Client: The target is a SET domain-containing protein-lysine N-methyltransferase from Ignavibacteriota, possibly just one domain of it: MKSLDKGWEDKFVIKKSKIKGAGKGVFATKEIKKGEHIGYYTGKAIKAKQLDKEPYISSLFILQITKNHFIYGEGKESNFVSFINHSNKPNAELIVSTRWKTGRIAAIRKIKPGEEIFYNYSDGYWKALEKTPG

The starting nanobody is: QVQLVESGGGLVRTGGSLRLSCAASGSRNRALVFKWYRQAPGLQREWIATIYTGGFIVYASSVEGRFTGSRENEETVYLYLNNLEPEDTAVYYCEVTIVNTGESYWGQGTQVTVSS

Here is the predicted structure of the unmutated complex.
């Protein structure tokens, strides 16, 4: 993971988000192709039983990989990916691998230089509700 | 501005059940994280559950197995309180946070009283 995202600054920059009040966001500085890897969501690995304690209770940066594997996307082990903001009209998506215990962001369409990167934080949850056969 | 309306509290006997609701109006299809808390007389506010945007729910160990959270839609969540005991007597609060901005809003709370 670390070596795959080394040099991310060549294609991305963290600066003030276009979303009012969101603080910082991630922007492309070069063209990103449809399907291109953007980065891994990194952080401390957390088991489900740890989530009922601080700092995890207060955190918005908890990524679920499996029922018992989560990534805490704050602090020293986090990276630029945790600055990627939510949109209902995203240009990127989260791809989870339960085998490798990873979450990564990849483009779902061509992203032009200057565009802010977004993925939908809620898509999997709401899609599951719409298609819940039982 | 986001407004929260909590409801569903009341008086129940030991072993009874209640459904609390929290509705966040004014957020309009935003990514929201909901949390439930309670505060019993003379005690500090206790976190009970978080309902994340990613579709998972985390419970405090004190209520796991008895309380169940659910999300009806983007702006409304429930907390089902089952097998209630007198120790569950508290004011129950909902907090909603808009993920992109970190802004949080709190309801005024709904009283739950469990009698012997």
């Amino acid at each position: 993971m670390k070596s795959l995202d080394k040099g991310w600054e060549d294609k991305f920059v963290i600066k003030k988000s276009k979303i009012k009040g969101a603080g910082k966001g991630v922007f492309a500085t070069k063209e990103i192709k449809k399907g291109e890897h953007i980065g891994y969501y990194t952080g401390k690995a957390i088991k489900a039983k740890q989530l009922d304690k601080e700092p995890y209770i207060s955190s918005l940066f908890i990524l679920q990989i499996t029922k018992n594997h989560f990534i805490y996307g704050e602090g020293k082990e986090s990276n630029f990916v945790s600055f990627i903001n939510h949109s209902n009209k995203p240009n990127a998506e989260l791809i989870v691998s339960t085998r490798w215990k990873t979450g990564r962001i990849a483009a779902i369409r061509k992203i032009k230089p200057g565009e802010e990167i977004f993925y939908n934080y809620s898509d999997g949850y709401w899609k599951a509700l719409e298609k819940t056969p039982g | 501005q986001v407004q929260l309306v909590e409801s569903g509290g009341g008086l129940v006997r030991t072993g009874g059940s209640l459904r609390l609701s929290c509705a966040a109006s004014g957020s309009r299809n935003r990514a929201l994280v909901f949390k439930w808390y309670r505060q019993a007389p003379g005690l500090q506010r206790e976190w009970i559950a978080t309902i994340y945007t990613g579709g998972f729910i985390v419970y405090a160990s004190s209520v796991e197995g008895r309380f169940t959270g659910s999300r009806e839609n983007e702006e409304t969540v429930y907390l089902y309180l089952n097998n209630l005991e007198p120790e569950d007597t508290a004011v129950y609060y909902c907090e909603v946070t808009i993920v992109n901005t970190g802004e949080s809003y709190w309801g005024q709370g709904t009283q739950v009283t469990v009698s012997s």

How does it sit?

Consultant: Numbering sequentially along each chain, CDR1 rests A31 on target H86 and V33 on target L60, while K35 hydrogen-bonds to the backbone of target I57. CDR2 covers target L51, I62, Q64, F70 and Y121, and CDR3 reaches target G21, L60, N85, H86 and Y121. The framework joins in, with W47 against target D52 and I57. All structures and binding changes here come from computer prediction, not from laboratory measurement.

Client: Round one is V33W/G55I. Binder V33 lies against target L60, and G55 grazes target Y125. What happens?

Consultant: The pair ranks lower, so the start remains the incumbent. W33 meets target S59 and L60, and I55 meets target Y125 and W126, but the nanobody shifts and gives up contacts elsewhere. The added bulk may be hard to accommodate.

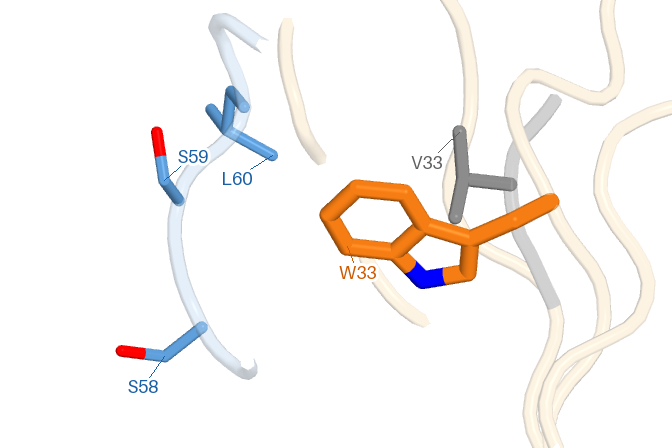
V33W is shown near target S58, S59 and L60, with the old side chain gray, the new one orange and target residues blue. Each close-up shows one of several predicted models, with close polar atoms joined by dashes; some don't hold up in repeat predictions, and the text doesn't count them.

Client: What about N29D/V33I? N29 just reaches target N88, and V33 rests on target L60.

Consultant: Computed binding goes up, making this the incumbent. D29 hydrogen-bonds to target N88, and I33 keeps the contact with target L60. Either the carboxylate's bond or the larger hydrophobic side chain could be responsible.

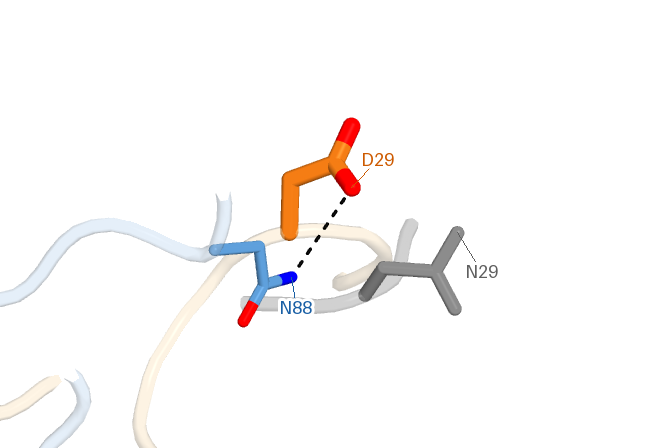
N29D is shown beside target N88.

Client: Then comes I33A alone, at the position touching target L60.

Consultant: That is a predicted loss, so I33 stays. Alanine still reaches target L60 but probably covers it less well. Binder T53 and N100 also lose their packing against target Y121 and N85, respectively.

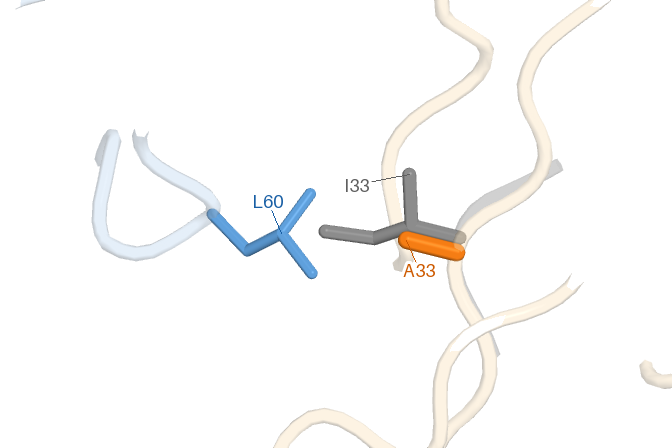
I33A is shown beside target L60.

Client: And Y52K/F56I? Binder Y52 leans on target I62, and binder F56 on target I62, Q64 and F70.

Consultant: It ranks lower and is dropped. K52 bonds to the target backbone at Y56, I57 and S59, and I56 keeps the ring's partners. However, binder K35 and N100 lose their bonds to the target backbone, which may outweigh the additions.

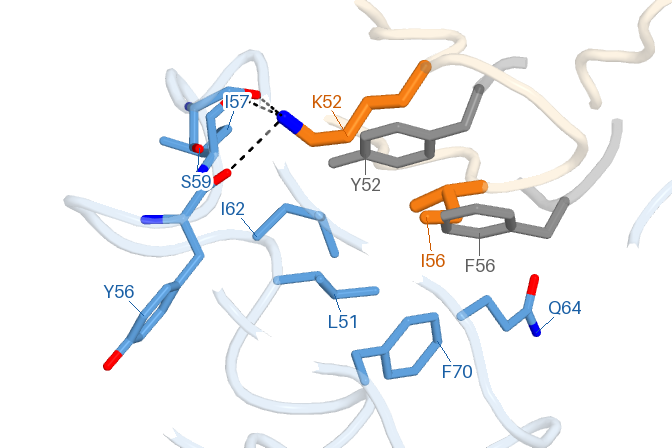
Y52K/F56I is shown among target L51, Y56, I57, S59, I62, Q64 and F70.

Client: Round five is R30S/T53N. R30 brushes target H86 and N88, while T53 sits against target Y121.

Consultant: Computed binding is about unchanged, and the incumbent stays. N53 bonds to the backbone of target Y121, and its own backbone bonds to target S122. Binder F56 trades target I62 for L51. The new bonds may simply offset lost packing.

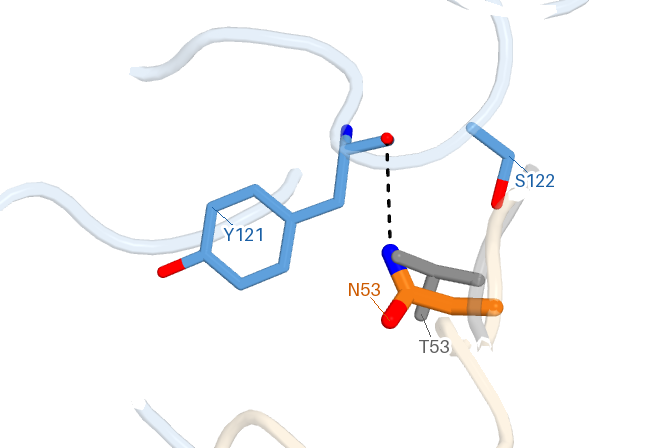
T53N is shown with target Y121 and S122.

Client: How does Y52P/N100I fare? Y52 contacts target I62, and N100 nestles against target N85 and H86, bonding to the latter's backbone.

Consultant: It is predicted to destabilize the complex greatly and is discarded. No reliable pose emerges, so new contacts are unknown. Proline could distort CDR2, and isoleucine has no side-chain amide to bond with.

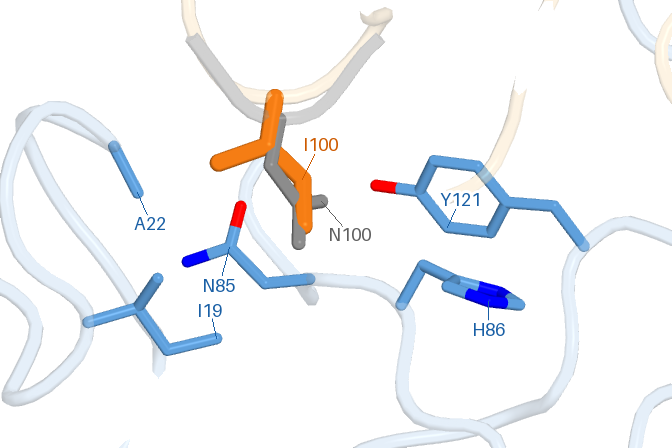
N100I is shown with target I19, A22, N85, H86 and Y121.

Client: What of G55D? In the incumbent, that glycine has no consistent target contact.

Consultant: Computed binding goes down, so glycine stays. D55 only skims target W126, and binder F56 loses target I62. Perhaps the loop needs glycine's flexibility, or has little room for a side chain here.

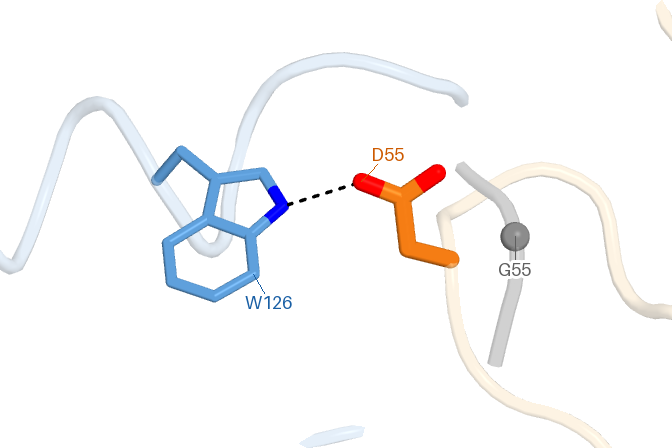
G55D is shown beside target W126.

Client: Round eight is R30S/Y52R. R30 lightly touches target H86 and N88, and Y52 lies on target I62.

Consultant: This is a predicted gain, and both edits enter the incumbent. R52 keeps target I62 and bonds to the backbone of target S59, while S30 remains peripheral. Binder D29 settles against target N88 and F56 gains target L51, although I33 and T97 leave target L60 and K35 loses its bond. Arginine plausibly suits the spot by pairing a long nonpolar stem with a hydrogen-bonding tip, but it is never tested alone.

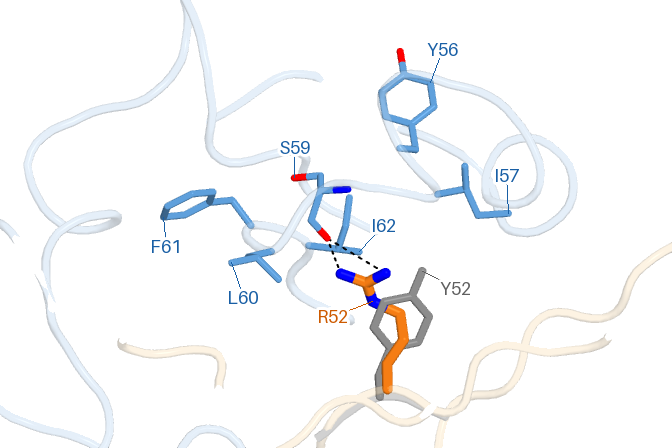
Y52R is shown among target Y56, I57, S59, L60, F61 and I62.

Client: Next is G54D/N100S. G54 grazes target S122, and N100 still holds target N85 and H86.

Consultant: It ranks far lower and is set aside, with no trustworthy placement on the target. Serine may be too short to replace asparagine, or aspartate may disturb CDR2.

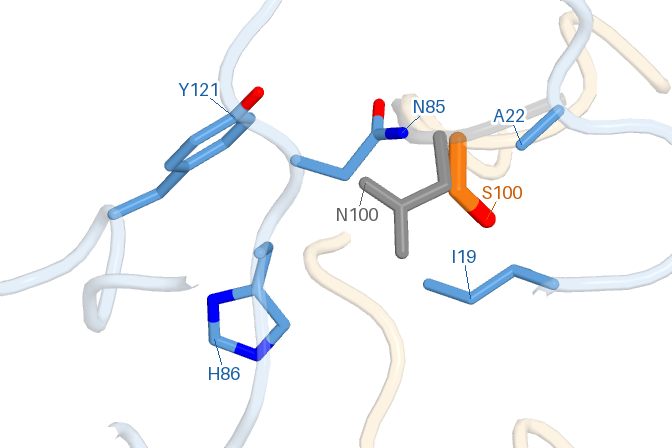
N100S, laid onto the earlier design's pose, is shown with target I19, A22, N85, H86 and Y121.

Client: And R28S/T53P? R28 has no regular partner, and T53 rests on target Y121.

Consultant: The ranking is about level, so neither is kept. S28 also lacks a partner, and P53 still rests on target Y121. Binder K35 and R52 gain bonds to the target backbone without evident benefit. Position 53 seems fairly tolerant.

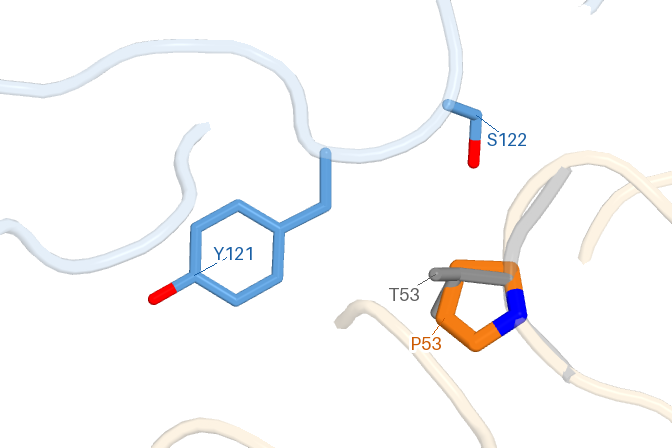
T53P is shown with target Y121 and S122.

Client: Round eleven is F56W/V99I. F56 contacts target L51, Q64 and F70, and V99 contacts target Y121.

Consultant: The pair is predicted to destabilize the complex, and the incumbent holds. W56 keeps those partners, adds target I62 and bonds to target Q64, while I99 stays on target Y121. The contacts don't explain the loss.

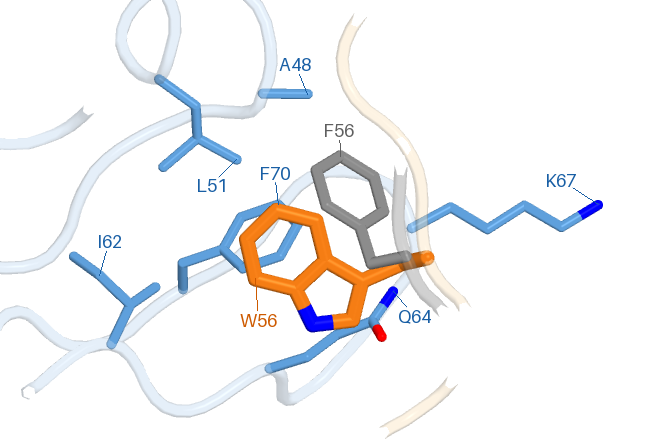
F56W is shown among target A48, L51, I62, Q64, K67 and F70.

Client: What does G54N do, where glycine only brushes target S122?

Consultant: It makes no appreciable predicted difference and isn't carried forward. N54 bonds to target Q64 and lies against target W126, and binder K35 and T53 gain bonds too. The cost of taking polar groups out of water may cancel the benefit.

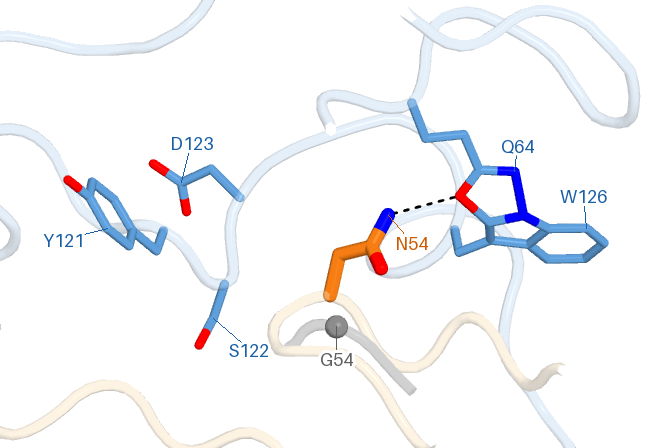
G54N is shown among target Q64, Y121, S122, D123 and W126.

Client: Then R52K/F56L. R52 touches target I62 and bonds to the backbone of target S59, and F56 covers target L51, Q64 and F70.

Consultant: Computed binding goes down sharply, so both are rejected. K52 makes only glancing contacts, and L56 keeps target F70 and gains Y125 but leaves L51 and Q64. Two neighboring anchors probably weaken together.

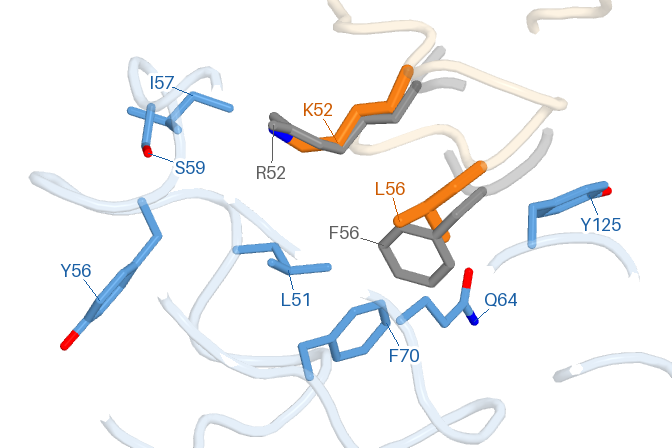
R52K/F56L is shown among target L51, Y56, I57, S59, Q64, F70 and Y125.

Client: How about D29L/N100Y? D29 touches target N88 and bonds to its backbone, and N100 engages target N85 and H86.

Consultant: A large predicted loss leaves the incumbent in place. The pose is too uncertain to read. Both edits remove small polar side chains that bond to one target loop, which may be the cause.

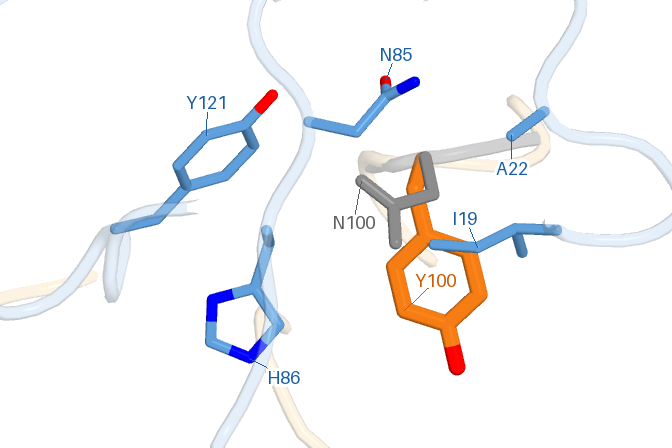
N100Y is shown with target I19, A22, N85, H86 and Y121.

Client: Round fifteen is R28E alone. The arginine has no lasting contact with the target.

Consultant: It is predicted to stabilize the complex and becomes the incumbent. The backbone of E28 bonds to target N88, and binder K35, T53 and G54 gain bonds to target I57, Y121 and S122, respectively. None of these uses the glutamate side chain, so the charge reversal may act indirectly, through electrostatics or loop shape.

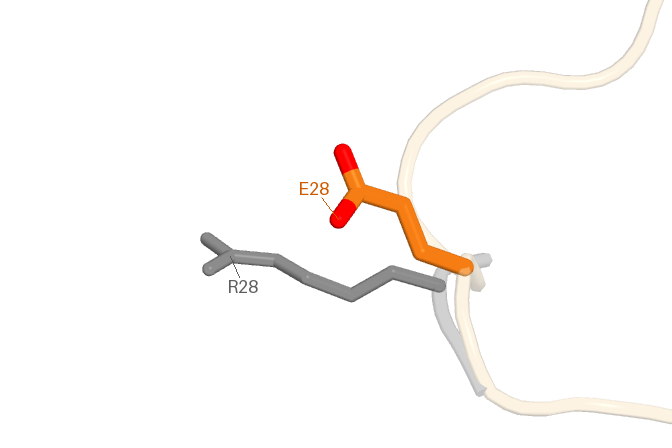
R28E is shown with no target residue close enough to be drawn.

Client: And F56R/N100I? F56 now lies against target L51, Q64, F70 and Y125, and N100 against target N85 and H86.

Consultant: This ranks far lower and is not kept. No dependable pose is found. Putting a charge on a largely hydrophobic patch and removing the N100 amide could each be costly.

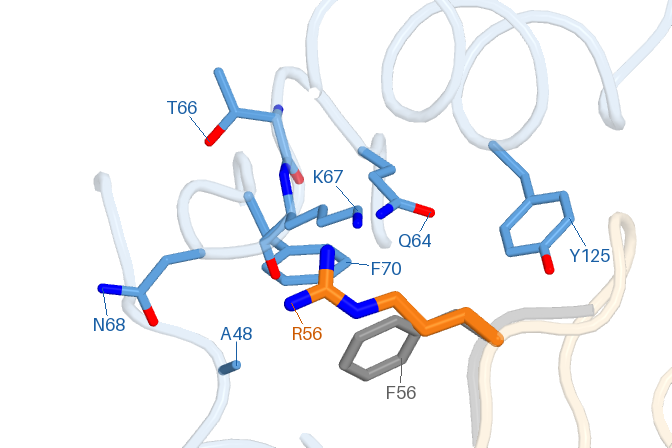
F56R, laid onto the earlier design's pose, is shown with target A48, Q64, T66, K67, N68, F70 and Y125.

Client: What happens with D29L/N100V? D29 and N100 bond to the target backbone at N88 and H86, respectively.

Consultant: The predicted loss is large, and the incumbent stands. L29 scarcely reaches target N88. V100 touches target I19, A22 and H86 without the hydrogen bond, and binder K35, T53 and T97 lose contacts. Hydrophobic contact apparently fails to replace the polar pairing.

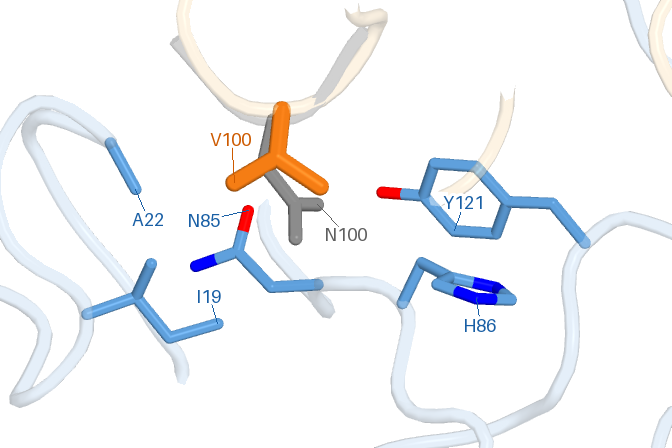
N100V is shown with target I19, A22, N85, H86 and Y121.

Client: Which design is best overall?

Consultant: The one carrying R28E/N29D/R30S/V33I/Y52R, which ranks far higher than the start and has a confidently predicted interface: QVQLVESGGGLVRTGGSLRLSCAASGSEDSALIFKWYRQAPGLQREWIATIRTGGFIVYASSVEGRFTGSRENEETVYLYLNNLEPEDTAVYYCEVTIVNTGESYWGQGTQVTVSS

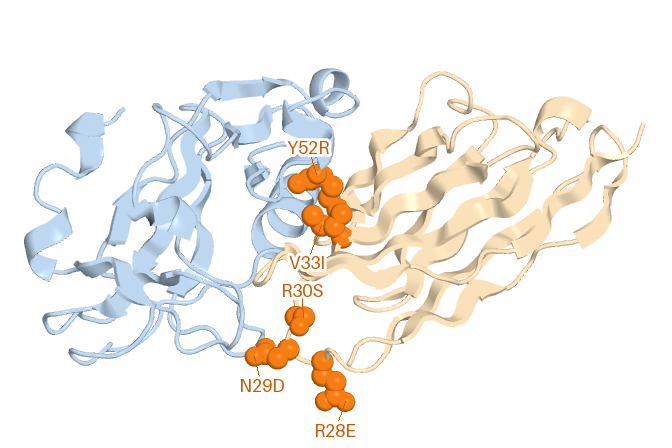
The whole final complex is shown with the target pale blue, the binder pale orange and side chains that differ from the start as orange spheres.

Client: So what does this target want from a binder?

Consultant: The predictions favor small hydrogen-bonding side chains, binder D29 and N100, along the target loop from N85 to N88, with glutamate rather than arginine at binder position 28. In CDR2, they favor R52, spanning target I62 and the S59 backbone, and F56, covering target L51, Q64, F70 and Y125. Binder K35, W47, V58, T97 and V99 supply supporting contacts. Isoleucine outranks alanine at binder position 33, though its contact with target L60 is absent from the final model.

They disfavor replacing binder N100 or F56, and using lysine or proline at 52, although those edits always come in pairs, which blurs the blame. Binder G55 is best left alone, while position 53 looks more forgiving. Avoid judging an edit by added contacts alone, since several variants gain hydrogen bonds with no rise in computed binding.